Sequence edits to a nanobody directed at HxsD

The target is the His-Xaa-Ser system protein HxsD from Stenotrophomonas, or possibly one domain of it.

Target sequence: MESSELAVDRTLYSDEEVVRAAHRLSGMCHVELITRSEALVVVVRAPEGQTLRRDLKSRFYSDLVDEKLRSLVRVETQGLHQELVRAALAQAMPRSVAGS

Starting nanobody, numbered sequentially along the chain: QVQLVESGGGLVQAGGSLRLSCAASGFTYPRKDEGWYRQAPGKEREFVAAIHSDGFMKYYADSVKGRFTISRDNAKNTVYLQMNSLKPEDTAVYYCAVGYGSYPLKPSGRDYWGQGTQVTVSS

Structure prediction before any mutation:
């Protein structure tokens, strides 16, 4: 049974990023994630009667970087979304003023 | 109407085995991940193992890897945790939980919980 282990530093990547990247591989192989204090270990195993693709490691790390970039974009845009909602609510809310 | 019912807990000697079951019912949409978590007295609830609905992706805490095996039977809508080589440190209440948009590595992100089943491993 062919398998490979890919260790990811948890101080560099969030658990969500690693899970998302690893899940992209699950259509091609069995994937196990093992949680350790400093690392997430991604173990991939070929399905019965198949071999692991040679480019799996490079695909995983590419997907991992892509998930990090997606996470950074979400963080950058969250504050804007919250500000737009706040501004819309402030305009829609009736005022309690002295003339009222 | 959503229910998760754990079963299979009990008292066992160190080195023994137990198989926990989590039967799910009342869910309108497919669940993304189902998993097992445990809480020992005086400790916080911790992740043990989980399985994705596709059946190809599994997750384990390092402390149980090689001893515990998670699996699912989609026809019975049931997730199993086979616990082998049990140690006194495995003594805890074991909870089944599911999530739709959260990831299973932390208890804080789970959407629905079972009531728990006690596992006691005597030395």
């Amino acid at each position: 049974m062919e398998s490979s282990e890919l260790a990811v530093d948890r101080t560099l990547y969030s658990d969500e990023e690693v899970v998302r990247a690893a899940h992209r591989l699950s259509g091609m192989c069995h994937v196990e994630l093992i949680t350790r204090s400093e690392a997430l270990v991604v173990v991939v195993r070929a399905p019965e009667g198949q071999t692991l693709r040679r480019d799996l490691k490079s695909r995983f790390y590419s997907d991992l970087v892509d998930e990090k970039l997606r996470s950074l974009v979400r963080v950058e845009t969250q504050g804007l979304h919250q500000e737009l909602v706040r501004a819309a609510l402030a305009q829609a809310m009736p005022r309690s003023v002295a003339g009222s | 109407q959503v229910q998760l019912v754990e079963s299979g807990g009990g008292l066992v000697q160190a080195g023994g085995s137990l198989r926990l079951s989590c039967a799910a019912s009342g869910f309108t949409y497919p669940r993304k991940d189902e998993g097992w978590y445990r809480q020992a007295p005086g400790k916080e609830r911790e992740f043990v193992a989980a399985i994705h609905s596709d059946g190809f992706m599994k997750y384990y805490a390092d402390s149980v890897k090689g001893r515990f095996t998670i699996s699912r039977d989609n026809a019975k809508n049931t997730v199993y945790l086979q616990m082998n080589s049990l140690k006194p440190e495995d003594t805890a209440v074991y909870y089944c939980a599911v999530g739709y948009g959260s990831y299973p590595l932390k208890p804080s992100g789970r959407d629905y919980w079972g009531q728990g089943t006690q596992v006691t491993v005597s030395s």

All structures and effects on binding described here are computed, not measured.

Round 1. Binder lysine 58 (CDR2) is changed to valine and leucine 105 (CDR3) to alanine. In the starting design, the first reference, Lys58 forms backbone hydrogen bonds with target Val31 and Leu33, while Leu105 packs against target Asp15, Val19, Thr35 and Leu40. Predicted affinity falls sharply, and no reliable complex is obtained. Valine retains the backbone groups, so the lost nonpolar bulk at 105 is the likelier cause.

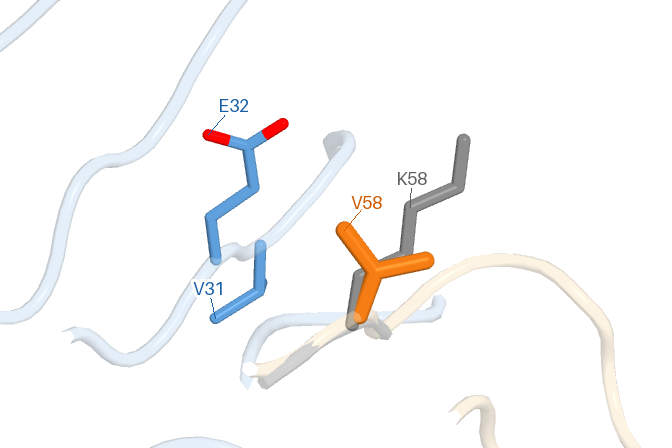
Lysine 58 to valine, overlaid on the reference pose near target Val31 and Glu32, with the old side chain gray, the new one orange and target residues blue. Throughout, dashed lines are the polar contacts of just the one model drawn; some don't hold up in repeat predictions, and the text doesn't count them.

Round 2. Binder aspartate 54 (CDR2) becomes glutamate and tyrosine 103 (CDR3) becomes glycine. Asp54 hydrogen-bonds to His23 and Ser26 of the target helix; Tyr103 lies against Glu16 and Val19 and hydrogen-bonds to Arg20. The pair is predicted to be severely damaging, and the binding mode is uncertain. Glycine offers no side-chain contacts and may loosen the loop, while glutamate may overreach its partners.

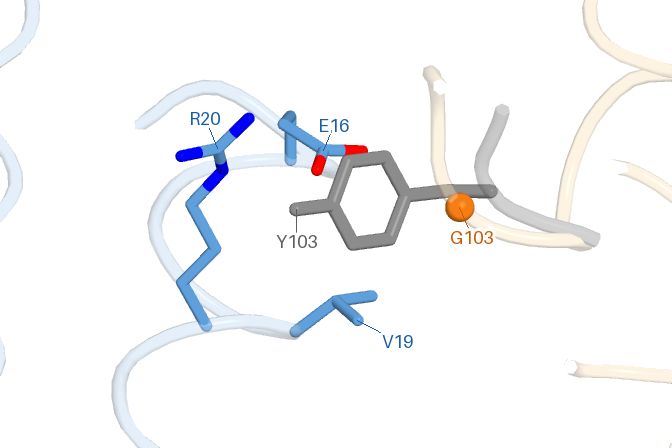
Tyrosine 103 to glycine, with target Glu16, Val19 and Arg20.

Round 3. The edits, both in binder CDR2, are phenylalanine 56 to serine and tyrosine 59 to histidine. Phe56 rests on target Ser26 and His30 and bonds to Val31 through the backbone; Tyr59 covers target Val19 and Leu33. The variant is predicted to bind much worse and cannot be placed with confidence. Histidine may be too polar for the Val19–Leu33 patch, and serine too short to replace the ring's contacts.

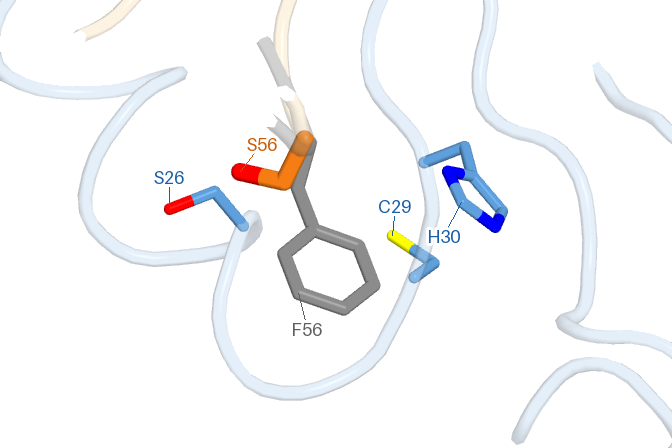
Phenylalanine 56 to serine, overlaid on the reference pose, with target Ser26, Cys29 and His30.

Round 4. Binder phenylalanine 56, beside target Ser26 and His30, is changed to tyrosine, and tyrosine 59, over target Val19 and Leu33, to serine. The predicted effect is strongly negative, again without a dependable pose. Position 56 gains only a hydroxyl whereas 59 loses its ring, which points tentatively to exposure of the hydrophobic patch.

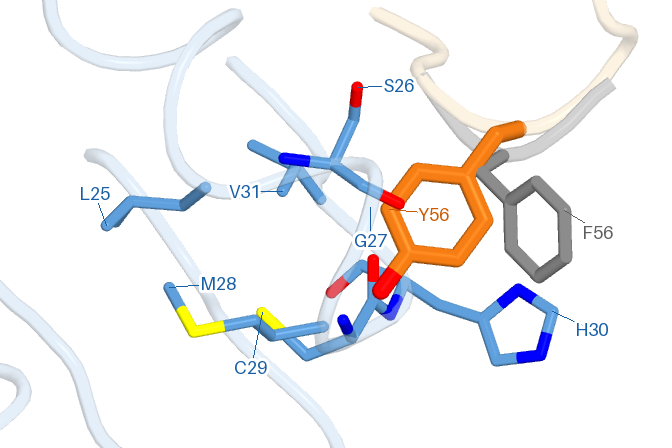
Phenylalanine 56 to tyrosine, overlaid on the reference pose, with target Leu25 through Val31.

Round 5. Binder phenylalanine 56 becomes valine and tyrosine 103 becomes phenylalanine. The former contacts target Ser26 and His30, and the latter contacts Glu16, Val19 and Arg20. Predicted affinity is far lower, and the complex is poorly defined. Phe103 has no hydroxyl for Arg20, and the short, branched valine may not reach His30; either could be responsible.

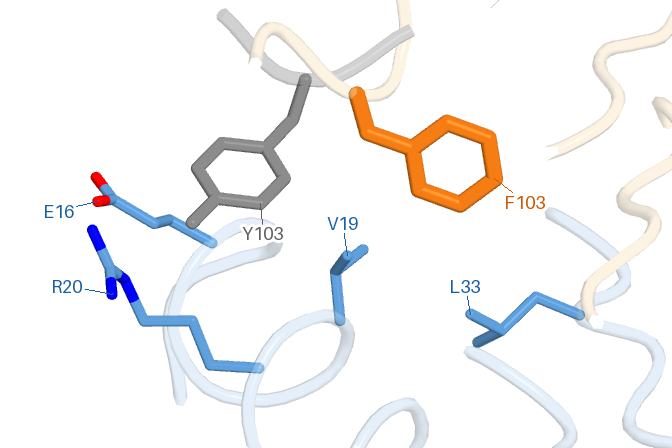
Tyrosine 103 to phenylalanine, overlaid on the reference pose, with target Glu16, Val19, Arg20 and Leu33.

Round 6. Binder tyrosine 59 and leucine 105 are each changed to phenylalanine. Tyr59 packs on target Val19 and Leu33, and Leu105 on Asp15, Val19, Thr35 and Leu40. Predicted affinity rises, and this variant becomes the reference. Phe59 preserves the tyrosine's contacts, while Phe105 keeps those of leucine and also reaches Leu33. Together the rings probably cover the nonpolar surface between the target's helix and strand more completely.

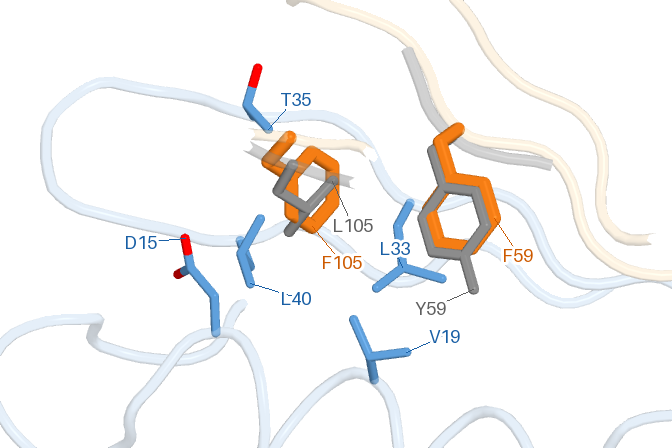
Leucine 105 and tyrosine 59 to phenylalanine, with target Asp15, Val19, Leu33, Thr35 and Leu40.

Round 7. Binder tyrosine 103 is changed to phenylalanine and phenylalanine 105 to isoleucine. Tyr103 now hydrogen-bonds to target Glu16 as well as Arg20, and Phe105 spans Asp15, Val19, Leu33, Thr35 and Leu40. The edits are predicted to be highly damaging. Phe103 touches Asp15 and Val19 without hydrogen bonding, and Ile105 retains only Thr35. Polar and packing losses may both contribute.

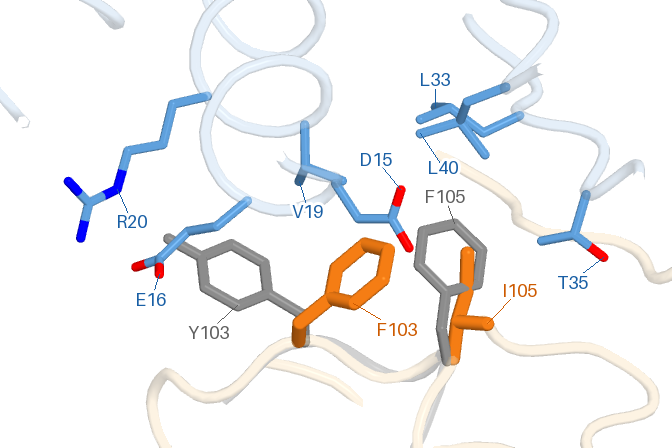
Phenylalanine 105 to isoleucine and tyrosine 103 to phenylalanine, with target Asp15, Glu16, Val19, Arg20, Leu33, Thr35 and Leu40.

Round 8. Binder phenylalanine 59, on target Val19 and Leu33, becomes isoleucine, and tyrosine 103, bonded to target Glu16 and Arg20, becomes serine. Predicted affinity drops steeply. Ile59 keeps only Leu33, and Ser103 merely touches Glu16. Elsewhere, binder Tyr60 loses its packing on target Glu32, as does Phe105 on Leu33. Both replacements appear too short to maintain the contacts with the helix.

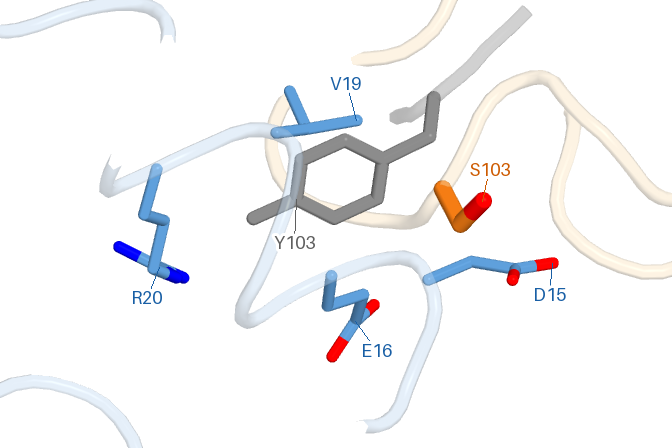
Tyrosine 103 to serine, with target Asp15, Glu16, Val19 and Arg20.

Round 9. In binder CDR3, serine 102 is changed to glutamate and tyrosine 103 to asparagine. Ser102 has no persistent target contact, whereas Tyr103 engages Glu16, Val19 and Arg20. The pair is predicted to be advantageous and is carried into the new reference. Glu102 forms a salt bridge with Arg20, and Asn103 hydrogen-bonds to Asp15 and Glu16. The two seem to divide this charged stretch of helix between them, with a carboxylate for the arginine and an amide donor for the acids.

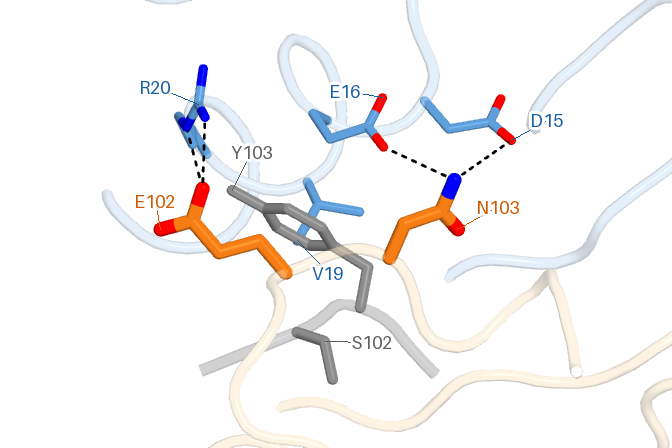
Tyrosine 103 to asparagine and serine 102 to glutamate, with target Asp15, Glu16, Val19 and Arg20.

Round 10. The edits in binder CDR2 are histidine 52 to phenylalanine and methionine 57 to alanine. His52 rests on target His23, and Met57 lies among Val19, Ala22, His23, Val31 and Leu33. Predicted affinity is lower. Phe52 touches Val19 and His23, but Ala57 only grazes Val31 and Leu33. Binder Phe56 trades His30 for Ala22, His23 and Leu25, and Asp54 loses its hydrogen bonds. The loop may be rearranging around the space left by methionine.

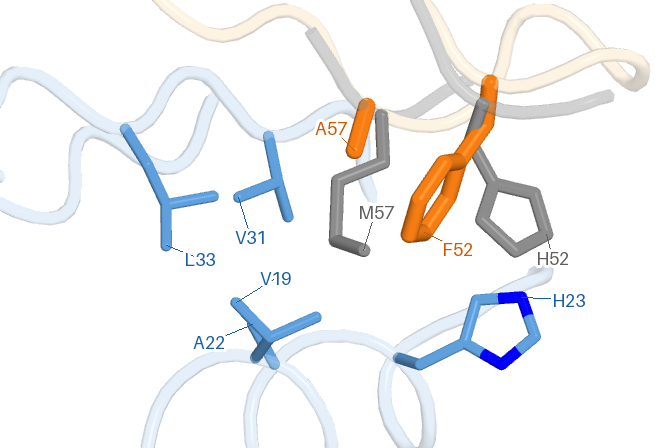
Methionine 57 to alanine and histidine 52 to phenylalanine, with target Val19, Ala22, His23, Val31 and Leu33.

Round 11. Binder lysine 58 becomes serine and phenylalanine 105 becomes tyrosine. Lys58 pairs with the backbone of target Val31 and Leu33; Phe105 currently contacts Asp15, Leu33, Thr35 and Leu40. This design is predicted to bind far worse. Ser58 preserves the pairing, but Tyr105 keeps only Thr35 and Leu40. Binder Asn103 also loses target Glu16, and Asp54 its bond to His23. The added hydroxyl may fit poorly in a largely nonpolar site and displace CDR3.

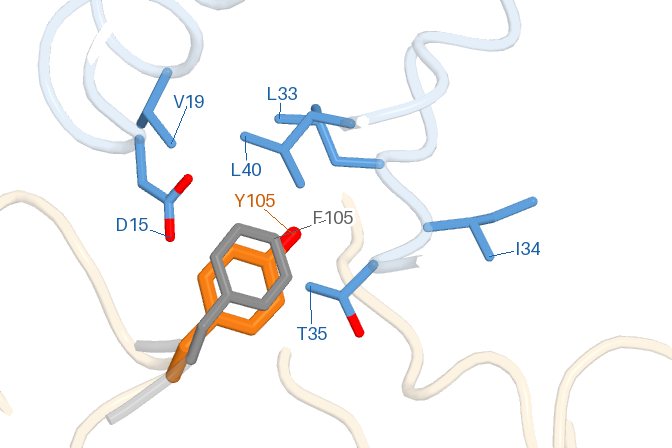
Phenylalanine 105 to tyrosine, with target Asp15, Val19, Leu33, Ile34, Thr35 and Leu40.

Round 12. Binder methionine 57, between the target helix and Val31 and Leu33, is changed to leucine. Phenylalanine 105, on target Asp15, Leu33, Thr35 and Leu40, is changed to tyrosine. The predicted effect is markedly negative. Leu57 contacts only His23 and Val31, Tyr105 loses Leu33, and the hydrogen bonds from binder Asn103 to Asp15 and from Asp54 to His23 disappear. Tyr105 is shared with round 11, making it the stronger suspect.

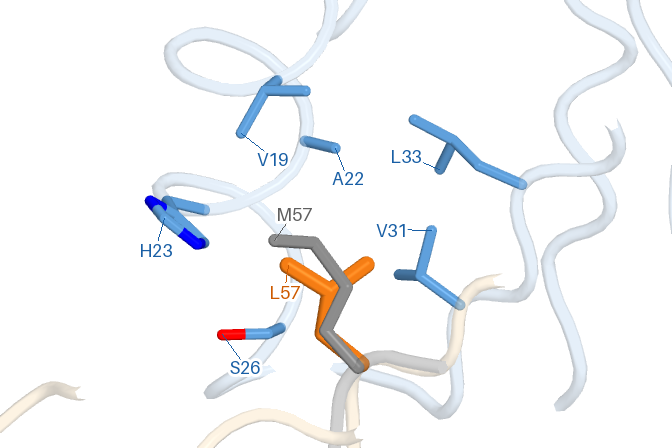
Methionine 57 to leucine, with target Val19, Ala22, His23, Ser26, Val31 and Leu33.

Round 13. Binder aspartate 54 becomes isoleucine and phenylalanine 56 becomes tryptophan. Asp54 hydrogen-bonds to target His23 and Ser26, while Phe56 packs on His30 and pairs with the Val31 backbone. The edits are predicted to be tolerated, with little change in affinity, and the reference stands. Ile54 makes no lasting contact, but Trp56 keeps the pairing and spreads over Ser26, Cys29, His30 and Pro47. Its wider packing may offset the lost hydrogen bonds.

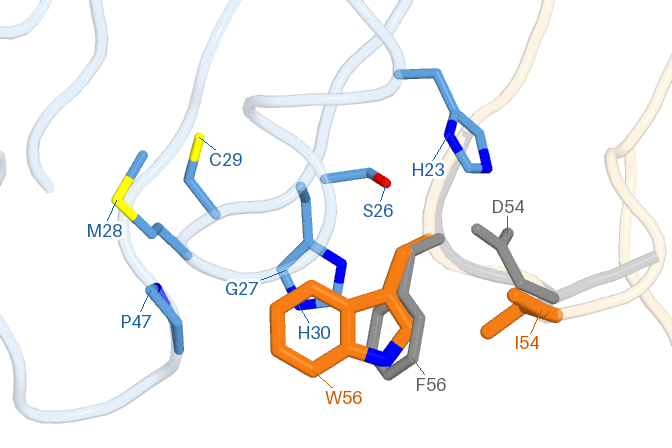
Phenylalanine 56 to tryptophan and aspartate 54 to isoleucine, with target His23, Ser26 through His30, and Pro47.

Round 14. Binder methionine 57 is changed to phenylalanine and phenylalanine 105 to asparagine. Met57 touches target Val19, Ala22, His23, Val31 and Leu33, and Phe105 touches Asp15, Leu33, Thr35 and Leu40. Predicted affinity falls greatly, and no credible pose emerges. A rigid ring may crowd the site at 57, and a small amide is probably a poor cover for the target's leucines.

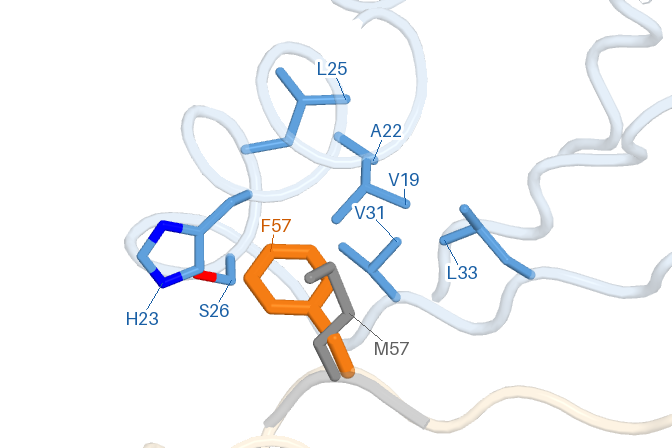
Methionine 57 to phenylalanine, overlaid on the reference pose, with target Val19, Ala22, His23, Leu25, Ser26, Val31 and Leu33.

Round 15. Binder phenylalanine 56, on target His30, becomes asparagine, and methionine 57, between the target's helix and strand, becomes leucine. Predicted affinity is higher, and both edits enter the reference. Asn56 hydrogen-bonds to His30 and the Ser26 backbone while preserving the Val31 pairing. Leu57 packs on Ala22, His23 and Val31, and binder Asp54 loses its bond to His23. The amide plausibly suits the polar groups at the helix end. Leucine's acceptability here also supports attributing round 12 mainly to Tyr105.

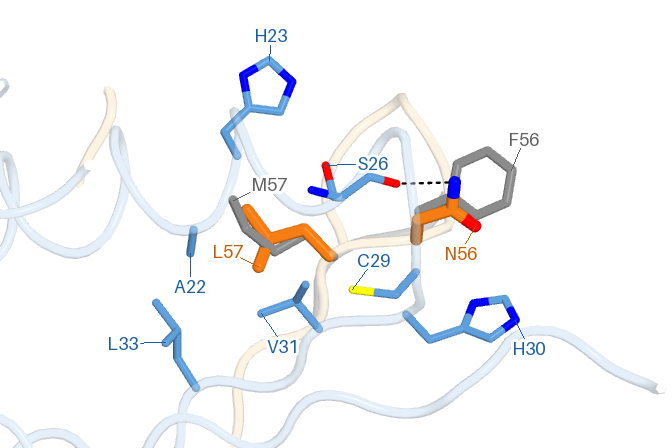
Methionine 57 to leucine and phenylalanine 56 to asparagine, with target Ala22, His23, Ser26, Cys29, His30, Val31 and Leu33.

Round 16. Binder lysine 58, paired with the backbone of target Val31 and Leu33, is changed to glycine. Phenylalanine 105, against target Asp15, Leu33, Thr35 and Leu40, is changed to isoleucine. The variant is predicted to bind worse. Gly58 maintains the pairing, but Ile105 reaches only Thr35, as in round 7, and binder Asn103 loses target Asp15. Reduced packing at 105 is the likely cause, although glycine's flexibility could contribute.

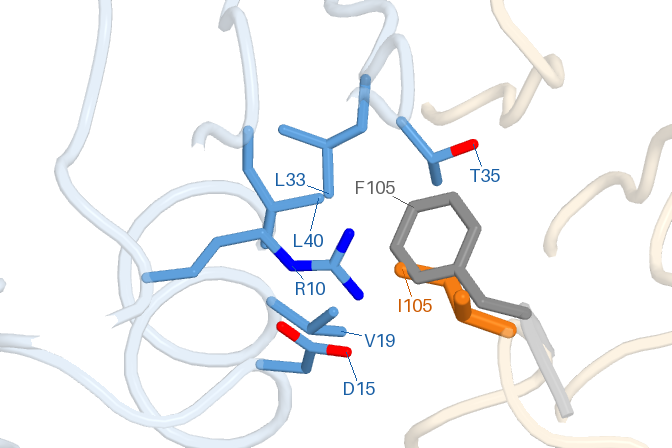
Phenylalanine 105 to isoleucine, with target Arg10, Asp15, Val19, Leu33, Thr35 and Leu40.

The best design is that of round 15, carrying Asn56, Leu57, Phe59, Glu102, Asn103 and Phe105. Its interface is modelled with confidence, and it is predicted to bind far better than the starting nanobody.

Final sequence: QVQLVESGGGLVQAGGSLRLSCAASGFTYPRKDEGWYRQAPGKEREFVAAIHSDGNLKFYADSVKGRFTISRDNAKNTVYLQMNSLKPEDTAVYYCAVGYGENPFKPSGRDYWGQGTQVTVSS

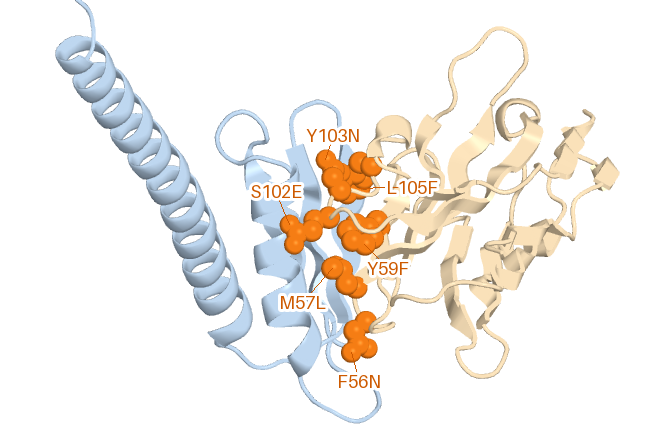
The final complex, with the target pale blue, the binder pale orange and side chains that differ from the start as orange spheres.

The predictions favor a binder that pairs with the target's Val31–Thr35 strand through the backbone of positions 56, 58, 60 and 62. Framework side chains, untested here, flank this pairing: binder Asp62 and Lys65 form salt bridges with target Arg36 and Glu32, and Phe47 packs on Thr35. Beside the strand, the target's hydrophobic surface appears best covered by phenylalanine at binder positions 59 and 105, with a medium-sized nonpolar residue, leucine or methionine, at 57. Around this core, the favored side chains are polar: Glu102 for target Arg20, Asn103 for Asp15 and Glu16, and Asn56 for Ser26 and His30.

Because every edit was made in a pair, these assignments remain inferences. The predictions argue most consistently against small, polar or beta-branched residues at 59 and 105, and against even an added hydroxyl at 105. They also disfavor alanine or phenylalanine at 57, and giving up the hydrogen bonds at 103 without supplying new partners for the charged helix.